Designing a small binder for the ribonuclease P protein

How do you cover a protein surface where greasy side chains lie among charged ones and a strand's backbone offers hydrogen bonds? Displacing water helps at the greasy spots, but each polar group that loses its water needs a new partner. That is the problem posed by this site on the ribonuclease P protein component from Actinomycetota. Every structure and binding outcome here is a computational prediction, and none is a measurement.

The target sequence is: MTRANGVQVQSRDVQRVFDEGRPVHGRRVVVFLASGTGAAAFVAGRKVGNAVTRNRARRILRAAWLEVAPGIGNGHDAVLVAREAIRGAKTQDLVAEMTQLLRGEITHP

The starting binder, 73 residues long, is: SELEKLSRKLNKAAKKFIDNDGSKKLFRKFYKAGKALVKFKLKNAGLPDMSDNDLFMYIFQLSPYVSIELFRQ

Predicted structure:
Amino acid sequence: MTRANGVQVQSRDVQRVFDEGRPVHGRRVVVFLASGTGAAAFVAGRKVGNAVTRNRARRILRAAWLEVAPGIGNGHDAVLVAREAIRGAKTQDLVAEMTQLLRGEITHP
Amino acid sequence: SELEKLSRKLNKAAKKFIDNDGSKKLFRKFYKAGKALVKFKLKNAGLPDMSDNDLFMYIFQLSPYVSIELFRQ
Repeated sequence: MTRANGVQVQSRDVQRVFDEGRPVHGRRVVVFLASGTGAAAFVAGRKVGNAVTRNRARRILRAAWLEVAPGIGNGHDAVLVAREAIRGAKTQDLVAEMTQLLRGEITHP
Repeated sequence: SELEKLSRKLNKAAKKFIDNDGSKKLFRKFYKAGKALVKFKLKNAGLPDMSDNDLFMYIFQLSPYVSIELFRQ
């Protein structure tokens, strides 16, 4: 999902988030959060399920992140790792969870 | 074979990385194993090095245990 030149997510951005980011552990997701420029990555592993299930997990994370991220602003880079409990969840479950996990990061415009 | 050894190393590291919900240390081990495998495959095929971004995405494609999607807000 990398897009236009000069604004695409760089591999160093994701690596840096793992290196410097603060993990915030939720029931269904772990969020690694660092200062940055709005880059995000959605990770799902075999504990979540087969390829179809992992794709769904990443889509749920992405959809939920789209709803939550404006509230924390574009000054962050994030890596979101799906946990096994994401199976059977809906986007709104993850919106609620992420909102709670990141409430200390919600910025005032 | 060397290909088989590198593939097993990558798969083992990927499994550990994701089984522990992704950690800094385990990501580094996974990515290092992936780079070694890709370097071997490219050299064996007589192909030039990939860009850093292409390499990153290809490593995730090679592992059956983990997948990734990138996004910019």

The binder has three helices and a terminal strand, which pairs with the target's backbone from Gly38 to Arg46. Each new design is made from, and compared with, the best so far, called the working design. Substitutions always refer to the binder.

What happens with K39N in helix 2 and L70V in the strand? Predicted affinity is lower. Position 39 has no steady contact with either side chain. Leu70 rests against the target's Thr2, Val9 and Ala41, while the shorter valine keeps only Val9, so lost nonpolar contact is a plausible cause.

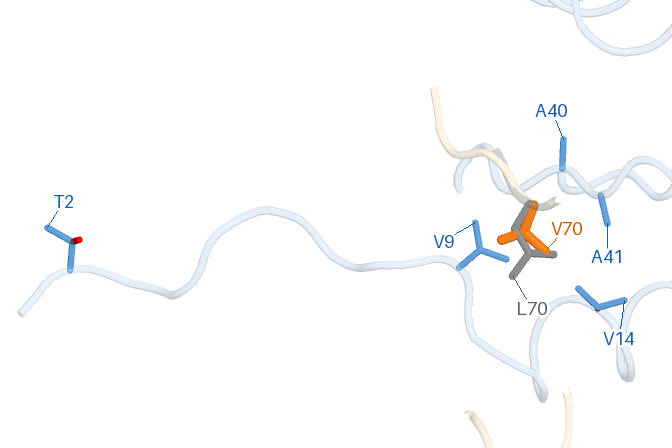
L70V near the target's Thr2, Val9 and Ala41, with the old side chain gray, the new one orange and target residues blue. Each close-up shows one of several predicted models, with close polar atoms joined by dashes; the text counts only contacts that most of the models share.

How about Y58K in helix 3 with Y65E in the loop before the strand? Computed binding goes up, and this becomes the working design. Tyr65 lies against the target's Arg46; glutamate keeps the backbone pairing and forms a salt bridge with that arginine. Opposite charges offer a likely explanation, though position 58, which has no steady contact before or after, could also contribute.

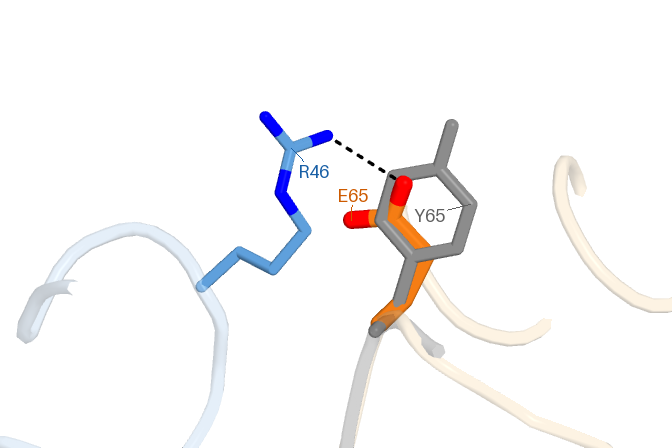
Y65E beside the target's Arg46.

Do the neighboring strand substitutions L70V and F71I help? The calculation disfavors them. Ile71 preserves phenylalanine's contacts with the target's Phe42, Arg62 and Leu66, while Val70 keeps Val9 and trades Ala41 for Val14. Both designs with valine here lose Ala41, hinting that leucine's reach matters.

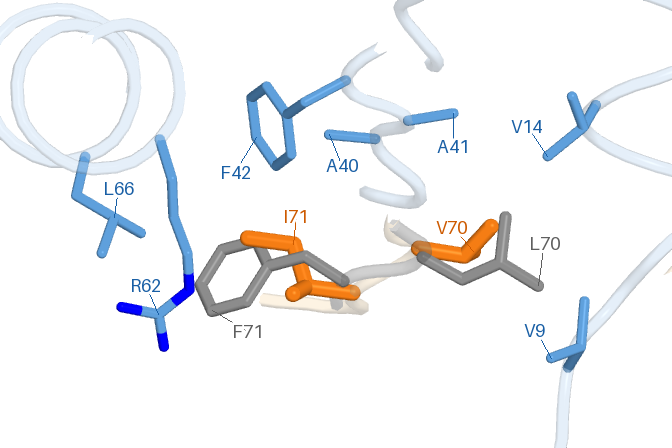
L70V and F71I with the target's Val9, Val14, Ala41, Phe42, Arg62 and Leu66.

What about E69K and R72Q, also in the strand? Predicted affinity is far lower, and no reliable bound arrangement emerges. In the working design, Glu69 forms a salt bridge with the target's Arg62, and Arg72 forms one with its Asp13. Reversing one charge and removing the other probably undoes both pairings.

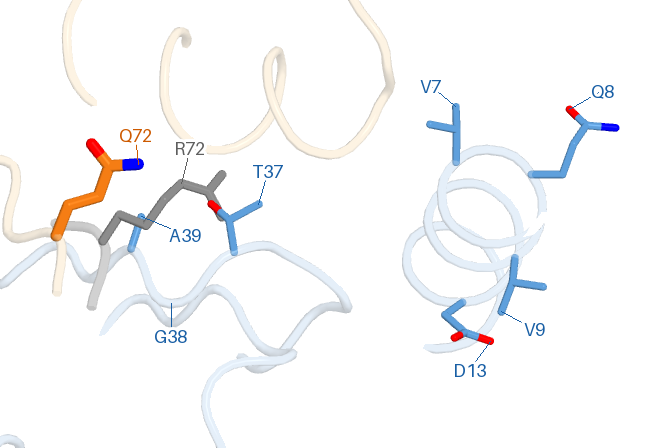
R72Q near the target's Val7, Asp13 and Thr37.

Does anything shift with I18T in helix 1 and Y31H in helix 2? Computed binding stays about level, and the working design is retained. Threonine gives up isoleucine's contact with the target's Ala44, keeps Gly45 and gains a backbone hydrogen bond to Lys47, perhaps an even trade. Histidine lies against the target's Gln15 just as tyrosine does.

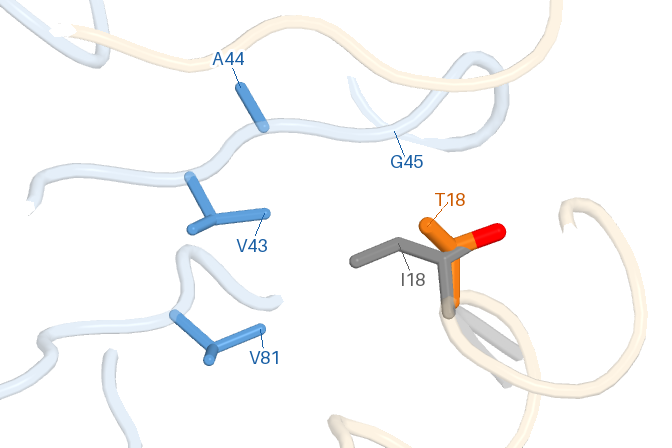
I18T beside the target's Val43, Ala44 and Gly45.

How does N53Q in helix 3 fare alongside Q73V at the binder's tip? The pair is predicted to impair binding severely. Asn53 hydrogen-bonds to the target's Gln10 and Ser11; the longer glutamine loses those side-chain partners and bonds only to the backbone of Val9 and Ser11. Val73 keeps the backbone pairing with the target's Gly38 and adds contact with Ala69. The disturbed polar fit at 53 seems the likelier cost.

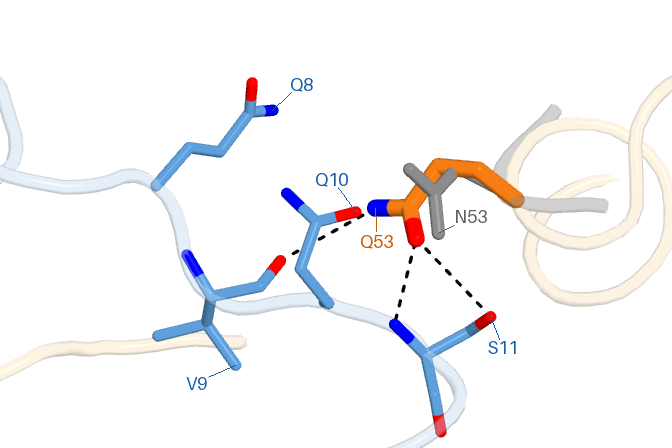
N53Q with the target's Val9, Gln10 and Ser11.

What do I68L and F71Y do to the strand? Computed binding goes down sharply. Ile68 sits against the target's Ala41 and Val43, which leucine merely grazes. Tyr71 keeps the target's Phe42 and Leu66 but loses Arg62. Isoleucine's branching generally suits strands, and tyrosine adds a hydroxyl to a largely greasy spot, so either change could be responsible.

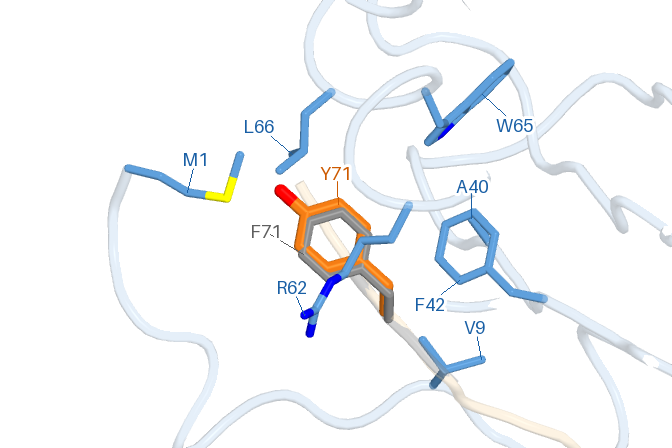
F71Y among the target's Phe42, Arg62, Trp65 and Leu66.

And S23I, in the loop after helix 1, with L70W in the strand? This design is far inferior by the score and has no dependable bound structure. Ser23 only brushes the target's Phe32, while Leu70 fits against Val9 and Ala41. Both replacements add bulk, so crowding is possible, but there are no new contacts to confirm it.

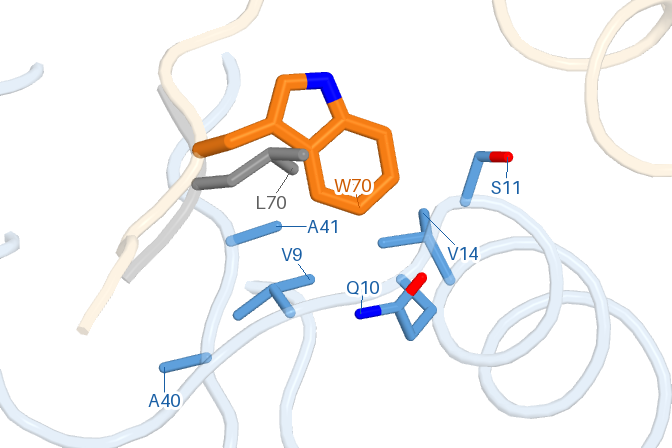
L70W near the target's Val9, Val14 and Ala41.

What comes of I18M in helix 1 with S23G in the following loop? Predicted affinity is higher, and both join the working design. Methionine keeps isoleucine's contacts with the target's Ala44 and Gly45 and also reaches Val43. It gains the backbone bond to Lys47 too, but so does threonine, which makes the longer nonpolar reach the more distinctive change. Gly23 only skims the target's Phe18 and Phe32, though it may help the loop turn.

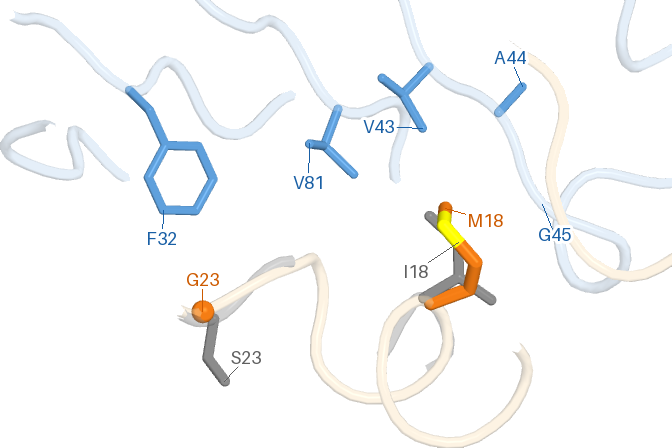
I18M and S23G with the target's Phe32, Val43, Ala44 and Gly45.

Do D52E and M57Y in helix 3 make a difference? They are predicted to impair binding. Either acid at 52 just grazes the target's Ser11, and neither residue at 57 has a steady contact. The binder's Tyr31 and Phe56 each lose an interaction with the target's Gln15, but the local contacts don't explain why.

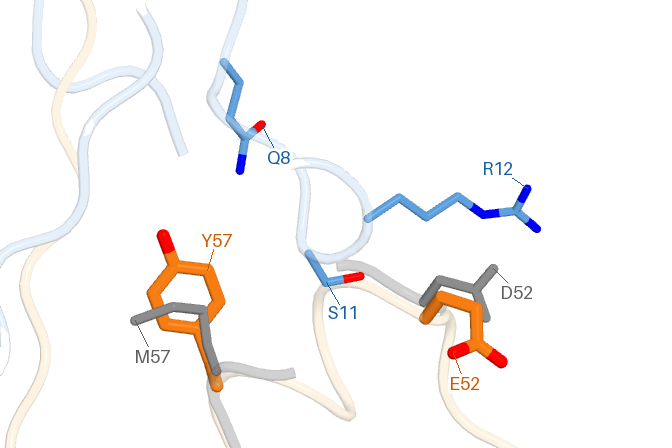
D52E and M57Y with the target's Gln8, Ser11 and Arg12.

What follows from D19F in helix 1 and F56Q in helix 3? The calculation strongly disfavors the pair. Position 19 keeps its backbone bond to the target's Lys47. Phe56 spans the target's Ser11, Val14 and Gln15, whereas glutamine loses Gln15 and adds a bond to the Ser11 backbone. That bond may be a poor substitute for a broad ring.

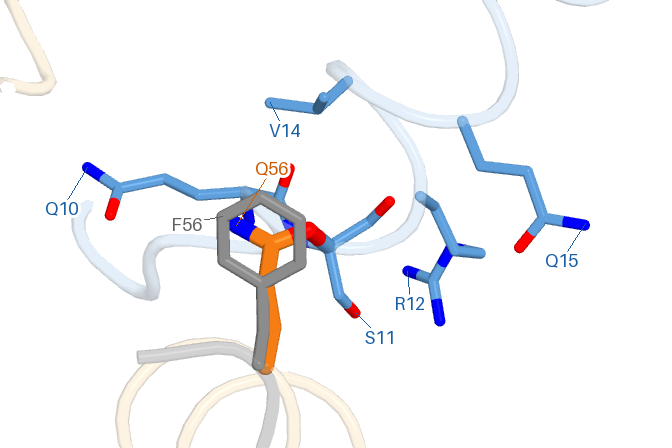
F56Q beside the target's Ser11, Val14 and Gln15.

How do F56L in helix 3 and E65K in the loop compare? Predicted affinity is much lower. Leucine also retains the target's Ser11 and Val14 but loses Gln15. Glu65 shows only backbone pairing with the target's Arg46 in the current working design; lysine keeps this and lies against the arginine, bringing positive charges together. Less coverage and repulsion may both count.

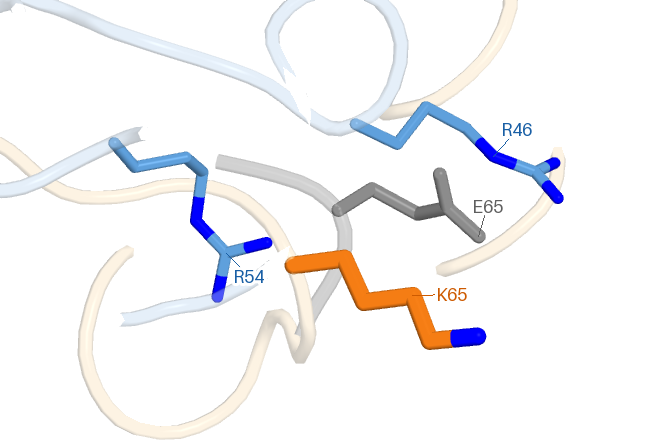
E65K near the target's Arg46 and Arg54.

What if F27L in helix 2 accompanies F56W in helix 3? Computed binding drops steeply, with no trustworthy placement on the target. Phe27 normally covers the target's Gln15 and Phe18, and Phe56 the adjoining stretch of the same helix. Shrinking one side chain while enlarging the other may spoil that shared surface.

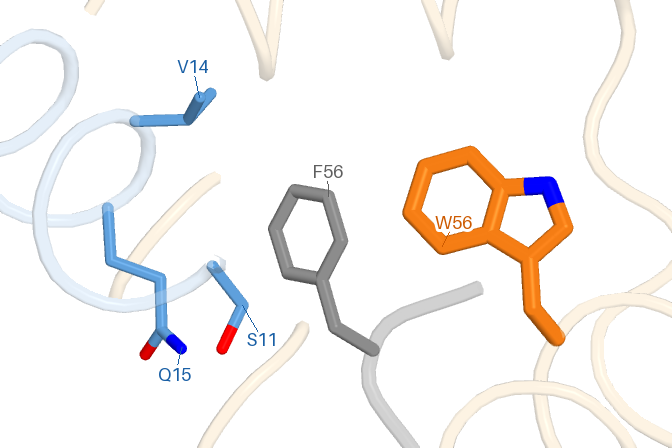
F56W, laid onto the earlier design's pose, with the target's Ser11, Val14 and Gln15.

How does the binder's tip respond to R72Y and Q73D? The design is far inferior by the score, and its position on the target is uncertain. Besides pairing with the target's Asp13, Arg72 hydrogen-bonds to Val7 and Thr37, while Gln73 bonds to Gly38, Gly73 and Asn74. Tyrosine has no positive charge and aspartate is shorter than glutamine, so this network probably unravels.

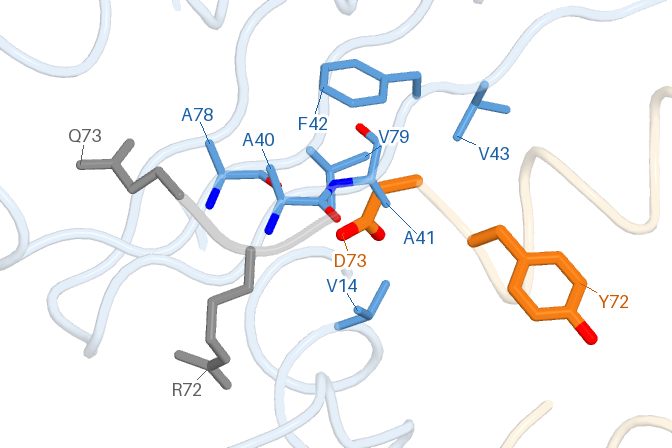
R72Y and Q73D, laid onto the earlier design's pose, with the target's Val14, Ala40, Ala41, Phe42 and Val43.

Is the answer different when R72Y comes with N53S in helix 3? Predicted affinity is again far lower. Tyrosine settles against the target's Arg3, Val7, Gln8 and Val9, without arginine's salt bridge or hydrogen bonds. Ser53 loses asparagine's bonds and scarcely reaches the target's Gln10. Since glutamine also loses bonds here, position 53 seems to need asparagine's particular length.

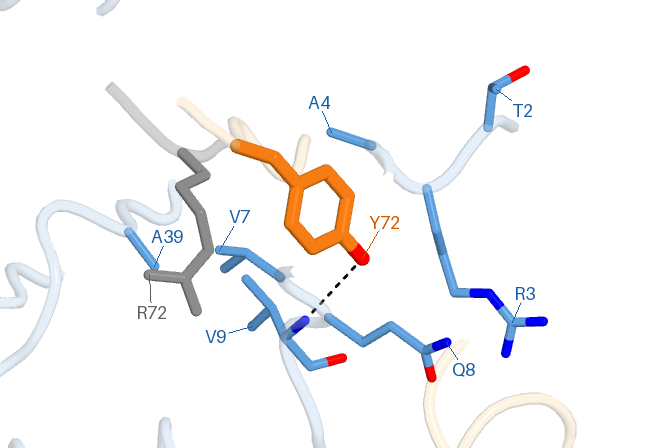
R72Y among the target's Arg3, Val7, Gln8 and Val9.

What is the effect of E69W in the strand with Q73V at the tip? The calculation disfavors them by a wide margin. Glu69 now forms salt bridges with the target's Arg58 and Arg62; tryptophan leans on Arg58 and Arg59 but cannot balance their charge. Val73 loses the bonds to the target's Gly73 and Asn74. Both positions keep their backbone pairing, which points to the side chains.

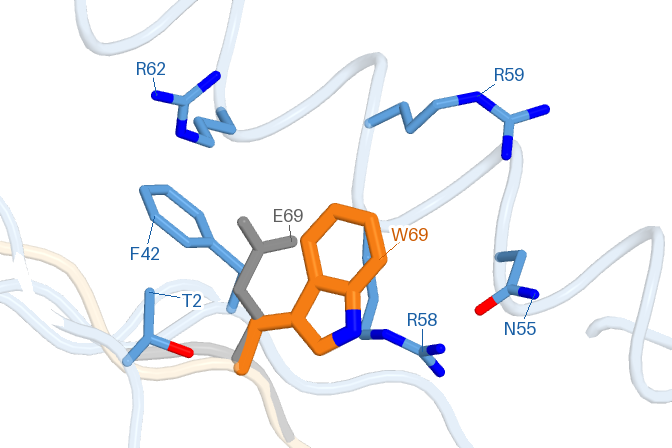
E69W with the target's Phe42, Arg58, Arg59 and Arg62.

What about K24D in helix 2 and D52G in helix 3? They are predicted to impair binding greatly. Lys24 lies against the target's Asp19, so aspartate puts two negative charges close together. Position 52 still only brushes the target's Ser11, but glycine may loosen the helix, and neighboring Asn53 loses bonds to the target's Gln10 and Ser11.

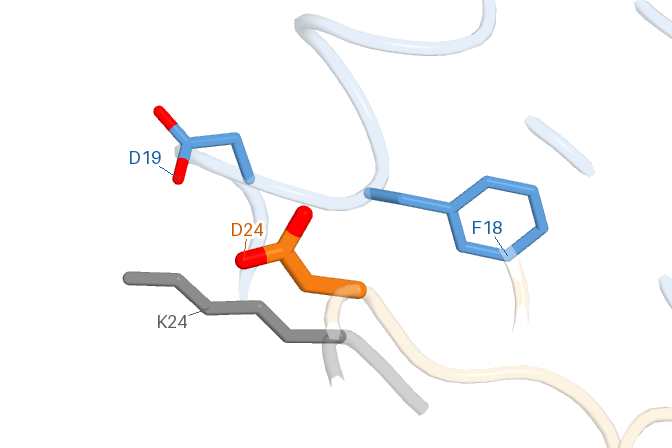
K24D beside the target's Phe18 and Asp19.

The best design overall carries I18M, S23G, Y58K and Y65E. Its predicted affinity is far higher than the starting binder's, and its interface is modelled with confidence.

Its sequence is: SELEKLSRKLNKAAKKFMDNDGGKKLFRKFYKAGKALVKFKLKNAGLPDMSDNDLFMKIFQLSPEVSIELFRQ

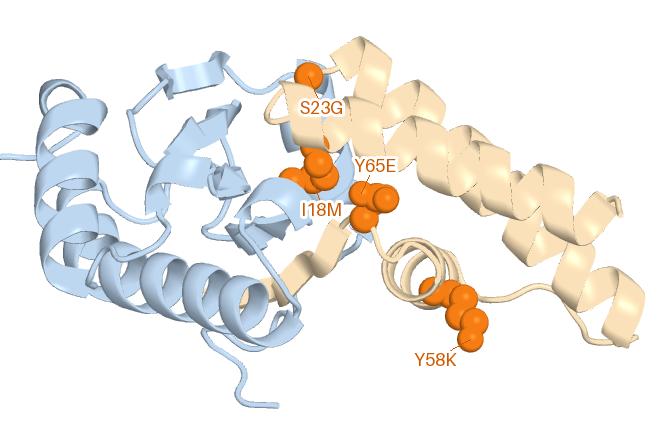
The final complex, with the target pale blue, the binder pale orange and side chains that differ from the start as orange spheres.

What does this target want? Because substitutions come in pairs, preferences at single positions remain inferences. The predictions favor a binder strand paired with the target's backbone, with nonpolar Ile68, Leu70 and Phe71 against the target's Ala41, Val43, Val9, Phe42 and Leu66. They favor complementary charges around it: acids at binder positions 65 and 69 facing the target's Arg46, Arg58 and Arg62, and arginine at 72 facing its Asp13, followed by a hydrogen-bonding Gln73.

On the binder's helices, the predictions favor phenylalanines at 27 and 56 over the target's Val14, Gln15 and Phe18, asparagine at 53 for its Gln10 and Ser11, and lysine at 24 near its Asp19. A long, flexible nonpolar side chain at 18 is favored together with glycine at 23. They disfavor bringing like charges together, resizing the nonpolar side chains at 27, 56 and 70, and trading salt bridges or hydrogen bonds for nonpolar contact alone.